# Designing a minibinder for a transcriptional regulator from Ignatzschineria

The surface this binder covers is mostly helical, with a methionine, histidines, glutamines and a small glycine–alanine patch, bordered by charged loop residues. It belongs to a transcriptional regulator from Ignatzschineria, and the sequence here may be just one domain of that protein.

Target: MEKEYLLKAIDVAGGQSQLASALSIKQGHVAMWVHRDKKAPPAEYVLKIEELTGISRHKLRPDVFGEEERGLNDRHD

Starting binder, 93 residues: SNEYENMTYEEAGEKLKELMKEYPILADYRAVQDDIEDKDDYIKVLRNMWKDKLDPESFKKLEKALDEYAKTGDREKAKKESRKVVVNYYLRQ

The two are predicted to dock like this:
């Protein structure tokens, strides 16, 4: 099963209605994101979602923000 | 058939509120119905939401309502027809 970071962000926010309220949008928009084939928020909300929930922009939309860098300073290979 | 044939749109809405207490997907369904204005988004989301949930005959009726909406732009008719399909399905459960 694929990772669904949007669903994790919704859980952290306390539900779809709570996330929608924090973003100043209607619950139906969050429900729409959940029921699309790609469970990902529009890019314009990603940074605010990260701020609200701690779920990384790189997890929510890697196609926009790229993959997270992993320990570049710690890599010894 | 156990359809509510004379149920008004408002009466179907009240029944949906009761069913939402038991079936969380119905809260998502109602929110999409009320809040999503874009025709293509509405159609795509409803198809994806129900394609693996409803029995084949019910899903066929839902798709017919969405196909008609795509052709005519009559959102209110699509809302009434889809709500009837969804409510009747869950009343049989």
């Amino acid at each position: 099963m694929e990772k669904e970071y949007l669903l994790k962000a919704i859980d952290v926010a306390g539900g779809q209605s709570q996330l929608a309220s924090a973003l100043s949008i209607k619950q139906g928009h969050v429900a729409m994101w959940v029921h699309r084939d790609k469970k990902a928020p529009p890019a314009e909300y990603v940074l605010k979602i990260e701020e609200l929930t701690g779920i990384s922009r790189h997890k929510l939309r890697p196609d926009v923000f790229g993959e997270e860098e992993r320990g570049l300073n710690d890599r010894h290979d | 058939s156990n359809e509510y044939e004379n149920m008004t749109y408002e009466e179907a809405g009240e029944k949906l509120k009761e069913l939402m207490k038991e079936y969380p997907i119905l809260a998502d369904y109602r929110a999409v119905q009320d809040d999503i204005e874009d025709k293509d988004d509405y159609i795509k989301v409803l198809r994806n939401m129900w394609k693996d949930k409803l029995d084949p005959e019910s899903f066929k009726k839902l798709e017919k309502a969405l196909d008609e909406y795509a052709k005519t732009g009559d959102r209110e008719k699509a809302k009434k027809e889809s709500r009837k399909v969804v409510v009747n399905y869950y009343l049989r459960q």

Every structure below, and every gain, loss or lack of change, is a computational estimate rather than a measurement.

## Helices 2 and 3 and the connecting loop

The first design combines V32I and D41N, and it ranks far worse than the start. Originally, binder Val32 in helix 2 rests on target Ala31, and binder Asp41 in helix 3 lies against target Met32. With an extra carbon at one site and no charge at the other, the model finds no convincing bound arrangement. Either mutation could be responsible.

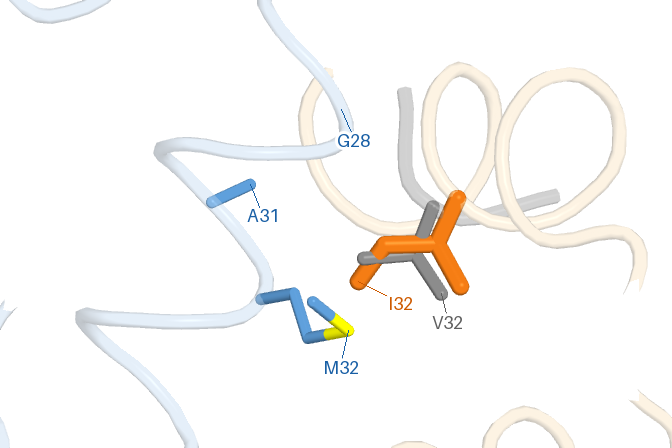
V32I near target Gly28, Ala31 and Met32, with the old side chain gray, the new one orange and target residues blue. In every panel, a dashed line is a polar contact in that particular model; some don't hold up in repeat predictions, and the text doesn't count them.

D35Y, in helix 2, makes binding far less likely by the model. Binder Asp35 sits against target Lys26 and Gly28 and hydrogen bonds to the Gly28 backbone, whereas the tyrosine version has no reliable placement. Glycine leaves its backbone accessible to a short polar side chain, and a bulky ring probably cannot take over that role.

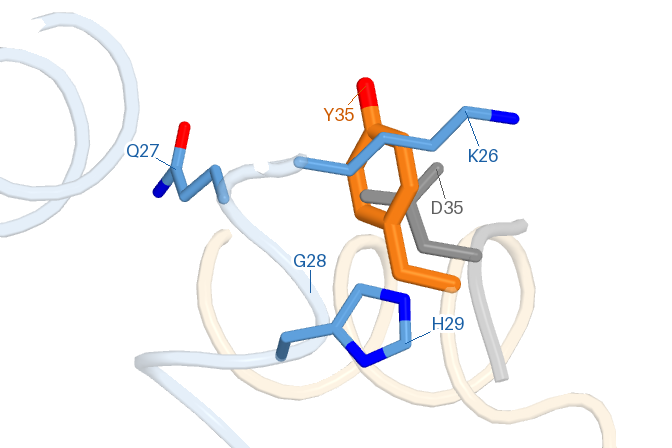
D35Y laid onto the earlier design's pose, beside target Lys26, Gln27, Gly28 and His29.

E37D shortens an acidic side chain in the binder's loop and ranks better. Neither version holds a steady contact with the target, but binder Val32 now reaches target Met32 as well. The loop may settle a little differently, which would be an indirect effect. This becomes the best design so far.

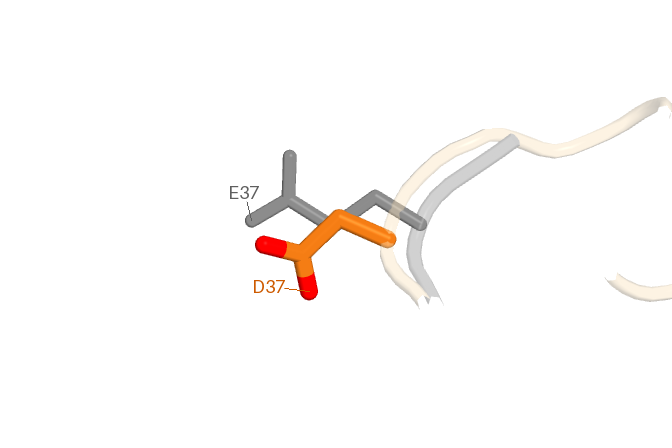
E37D, with no target residue near enough to draw.

Next door, I36L ranks worse and is dropped. Binder Ile36 lies across target Gly28, His29 and Met32, while leucine keeps only Met32, and binder Val32 loses its own contact with that methionine. These side chains are isomers, so shape is the likely issue: branching close to the backbone seems to suit this patch.

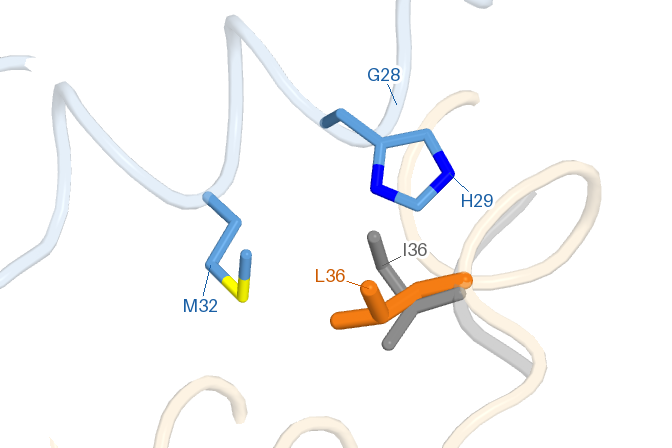
I36L beside target Gly28, His29 and Met32.

Pairing V32I with D41E gives a design far less likely to bind, by the model. Binder Val32 and Asp41 both touch target Met32 beforehand, with the valine also on target Ala31. Afterwards the binder sits differently, with its Ile32 on target Val64 and its Glu41 in a salt bridge with target Arg57. Those contacts replace the original fit, so they should not be read as additions. V32I is common to this design and the first, but is not tested alone.

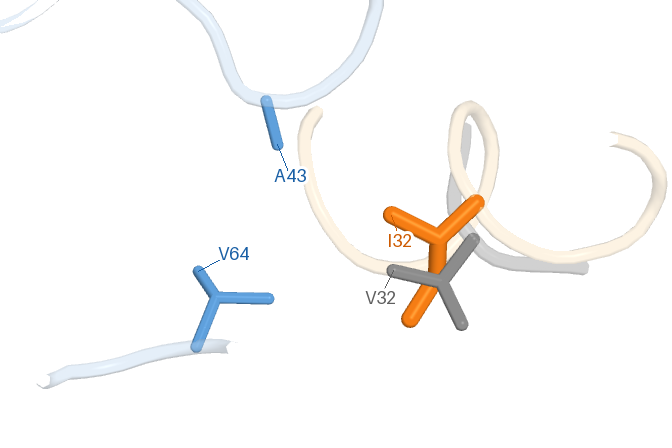
V32I near target Ala43 and Val64, with the old binder laid onto the new pose.

K44E reverses a charge in helix 3 and ranks better, so it joins E37D in the best design so far. Neither side chain steadily touches the target, and binder Asn48 even loses its hydrogen bond to the backbone of target His35. The contacts do not explain the gain.

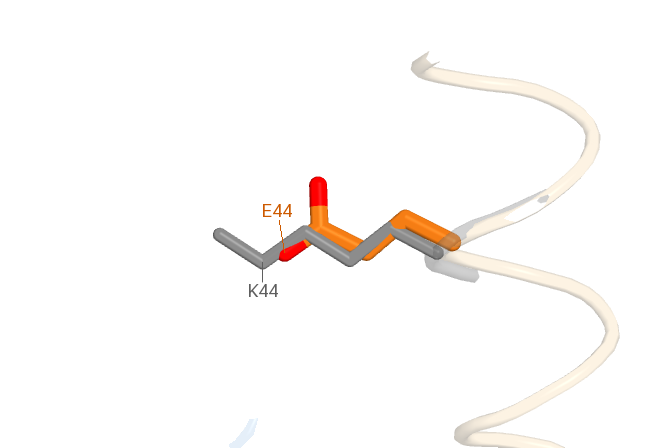
K44E, with no target residue within drawing distance.

## The helix 2 face around target His35 and Ala31

I25L leaves the ranking about the same and is not kept. Binder Ile25 leans on target His35, leucine only grazes it, and binder Val32 slips off target Ala31. This edge of the interface appears less particular about branching than binder position 36.

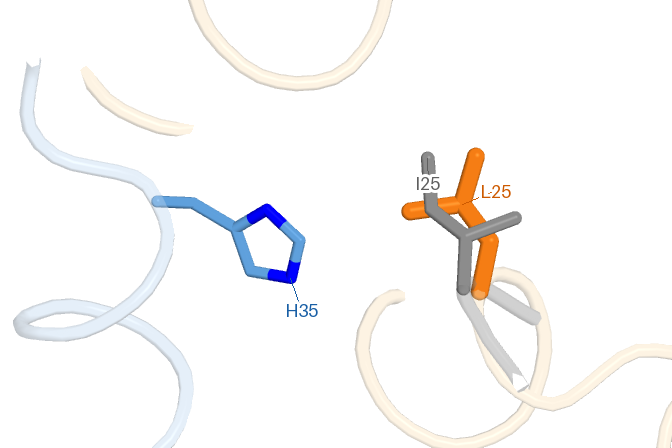
I25L next to target His35.

D28F with D41L ranks far worse. Binder Asp28 hydrogen bonds to target Gln16 and His35 and fits against target Ala31 and His35, while binder Asp41 touches target Met32. With both acids made hydrophobic, no dependable complex emerges. Phenylalanine cannot supply those hydrogen bonds, which makes it a plausible cause, though the leucine may contribute.

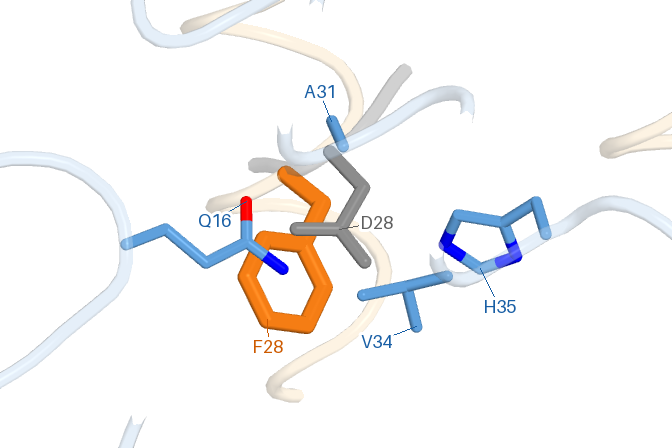
D28F among target Gln16, Ala31, Val34 and His35.

A31I makes binding less likely in the model and is discarded. Binder Ala31 only brushes target Gly28 and Ala31, whereas isoleucine presses against target Gln27. A fuller contact is not necessarily a better one, and the branched side chain may crowd a spot where the helices approach closely.

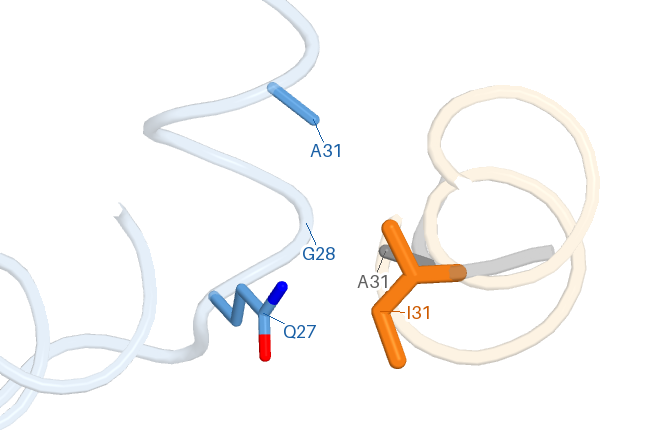
A31I facing target Gln27, Gly28 and Ala31.

## Helix 3 and the positions beyond it

D52K and P56E together rank about level with the best design so far and are left out. Binder position 52, in a loop, and position 56, in helix 4, have no steady target contact before or after. Binder Val32 loses touch with target Ala31, at no evident cost.

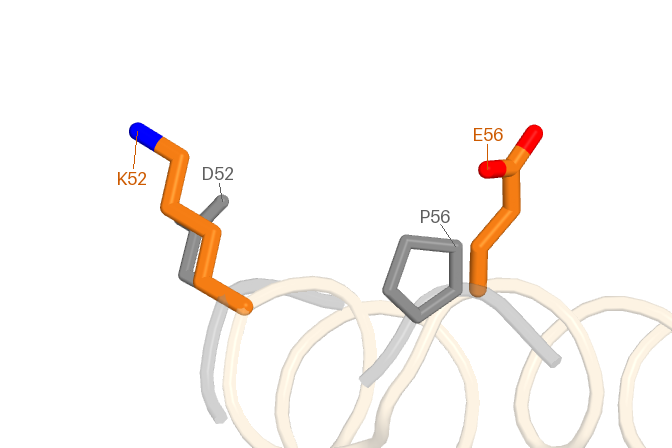
D52K and P56E, with no target residue close enough to show.

D41P also leaves the ranking essentially unchanged, so the aspartate stays. Binder Asp41 rests on target Met32, which proline only skims. This suggests that the negative charge is not essential here, and that its loss alone need not explain the earlier paired results.

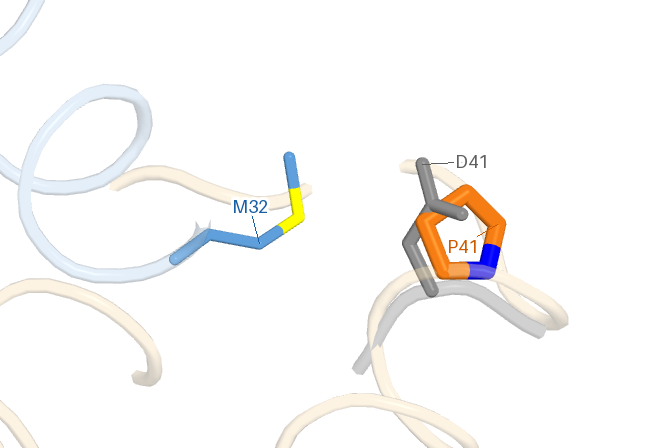
D41P beside target Met32.

A65V, in helix 4, is about as likely to bind as the best design so far, by the model. Neither alanine nor valine steadily meets the target, so the added bulk has no obvious partner there. The mutation is not carried forward.

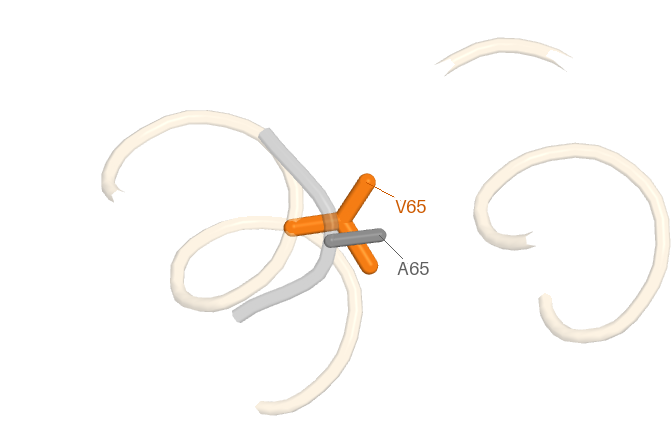
A65V, with no target residue in drawing range.

The helix 3 pair M49Q and K51L ranks far worse. Binder Met49 lies against target His35, and by this stage binder Lys51 forms a salt bridge with target Asp37. The mutations make the first side chain polar and remove the charge from the second, and the model can no longer place the binder convincingly. Both losses could matter, and this design cannot separate them.

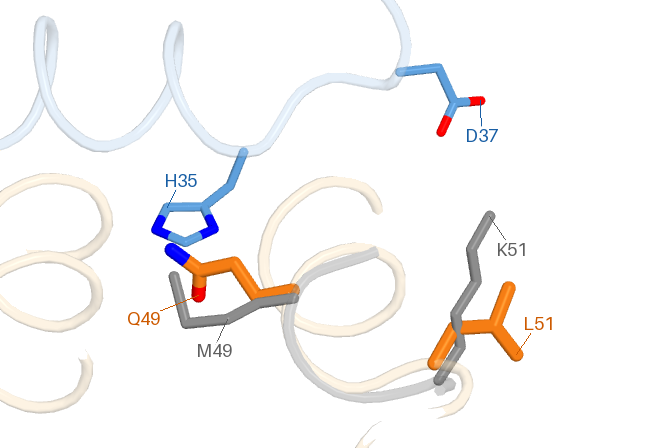
M49Q and K51L laid onto the earlier design's pose, near target His35 and Asp37.

## The stretch from target Gln27 to Met32

V32R with I36T is far less likely to bind, according to the model. Binder Val32 and Ile36 together cover target Gly28, His29, Ala31 and Met32, but the mutant has no trustworthy docked position. A long charged arginine and a smaller, polar threonine probably make a poor cover for this largely nonpolar patch, though their separate effects are unknown.

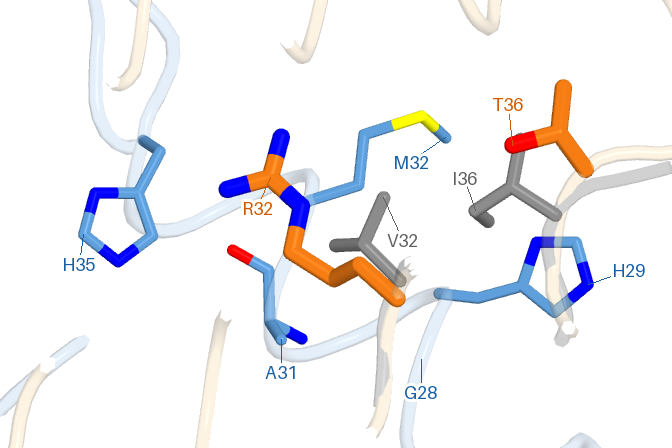
V32R and I36T laid onto the earlier design's pose, with target Gly28, His29, Ala31, Met32 and His35.

A27N with N88S ranks better, and both enter the best design so far. In helix 2, binder Ala27 has no steady contact, while asparagine lightly touches target Gln27. Binder position 88, in helix 5, makes no steady contact either way. Meanwhile binder Arg30 gains a hydrogen bond to target Gln27, and binder Val32 comes off target Ala31. Better polar pairing with the glutamine is a reasonable explanation, but neither mutation can be credited alone.

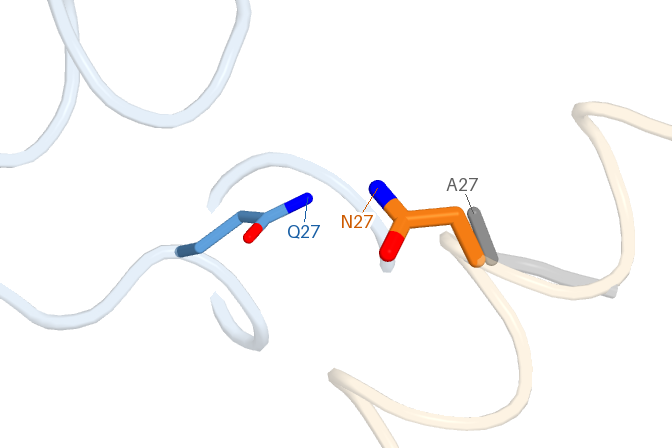
A27N next to target Gln27.

R30N with I36F ranks worse and is set aside. Asparagine at binder position 30 loses the arginine's hydrogen bond to target Gln27, while binder Phe36 covers target Gly28, His29 and Met32 as isoleucine does. Elsewhere, binder Val32 gains contact with target Ala31 and Met32, and binder Glu44 hydrogen bonds to the backbone of target Asp37.

Against that, binder Ile25 leaves target His35, binder Asp41 leaves target Met32, and binder Asp35 loses its bond to the target Gly28 backbone. The shorter side chain, the larger ring or both may be behind this unfavorable trade.

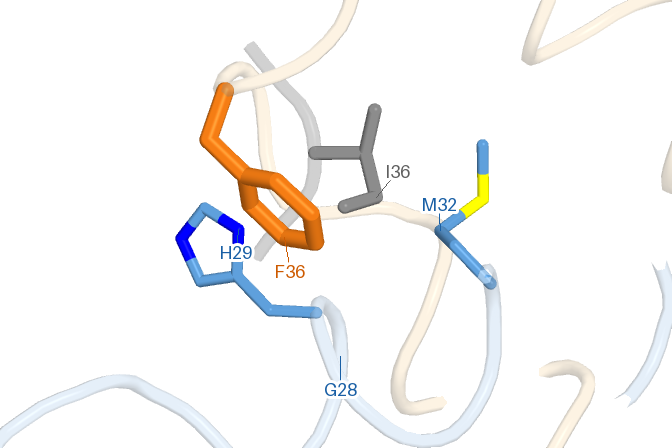
I36F over target Gly28, His29 and Met32.

D41P, now tried with A27N and N88S in place, again ranks about the same and is not adopted. As before, the contact of binder Asp41 with target Met32 fades to a light touch with proline, which supports the view that it is a modest contributor.

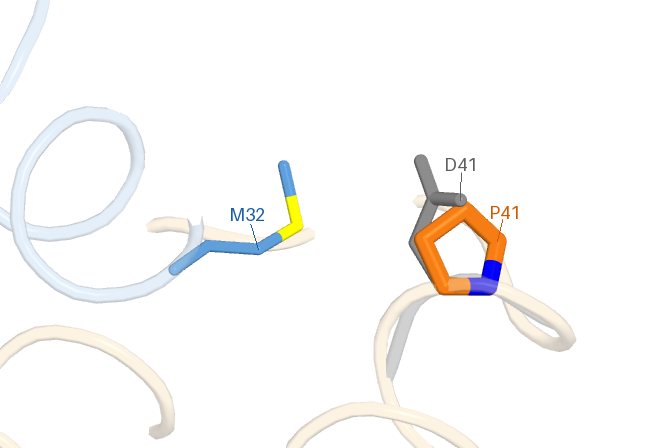
D41P alongside target Met32.

## What this surface asks of a binder

The best design overall carries A27N, E37D, K44E and N88S. It ranks far better than the start, and its interface is predicted with confidence.

Final binder: SNEYENMTYEEAGEKLKELMKEYPILNDYRAVQDDIDDKDDYIEVLRNMWKDKLDPESFKKLEKALDEYAKTGDREKAKKESRKVVVSYYLRQ

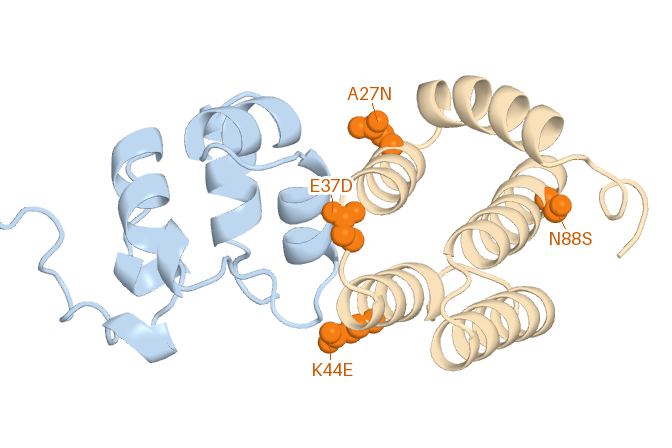
The whole final complex, with the target pale blue, the binder pale orange and side chains that differ from the start as orange spheres.

The predictions favor short acidic side chains at binder positions 28 and 35. Binder Asp28 hydrogen bonds to target Gln16 and His35, and binder Asp35 to the backbone of target Gln27 and Gly28. Long basic side chains serve the edges, with binder Arg30 reaching target Gln27 and binder Lys51 pairing with target Asp37. Of these positions, only 35 is tested alone.

For nonpolar contacts, the predictions favor binder Ile36 across target Gly28, His29 and Met32, and a small residue at binder position 31. Binder Val45 also covers target Met32, while binder Ile25 and Met49 lie against target His35. Valine remains the cautious choice at binder position 32, although its contacts come and go.

The modelled results argue against aromatic rings in place of binder Asp28 or Asp35, extra bulk at binder positions 31 and 32, and changing the shape of binder Ile36. They also favor keeping the mutations at binder positions 27, 37, 44 and 88, even though these make little or no direct contact with the target.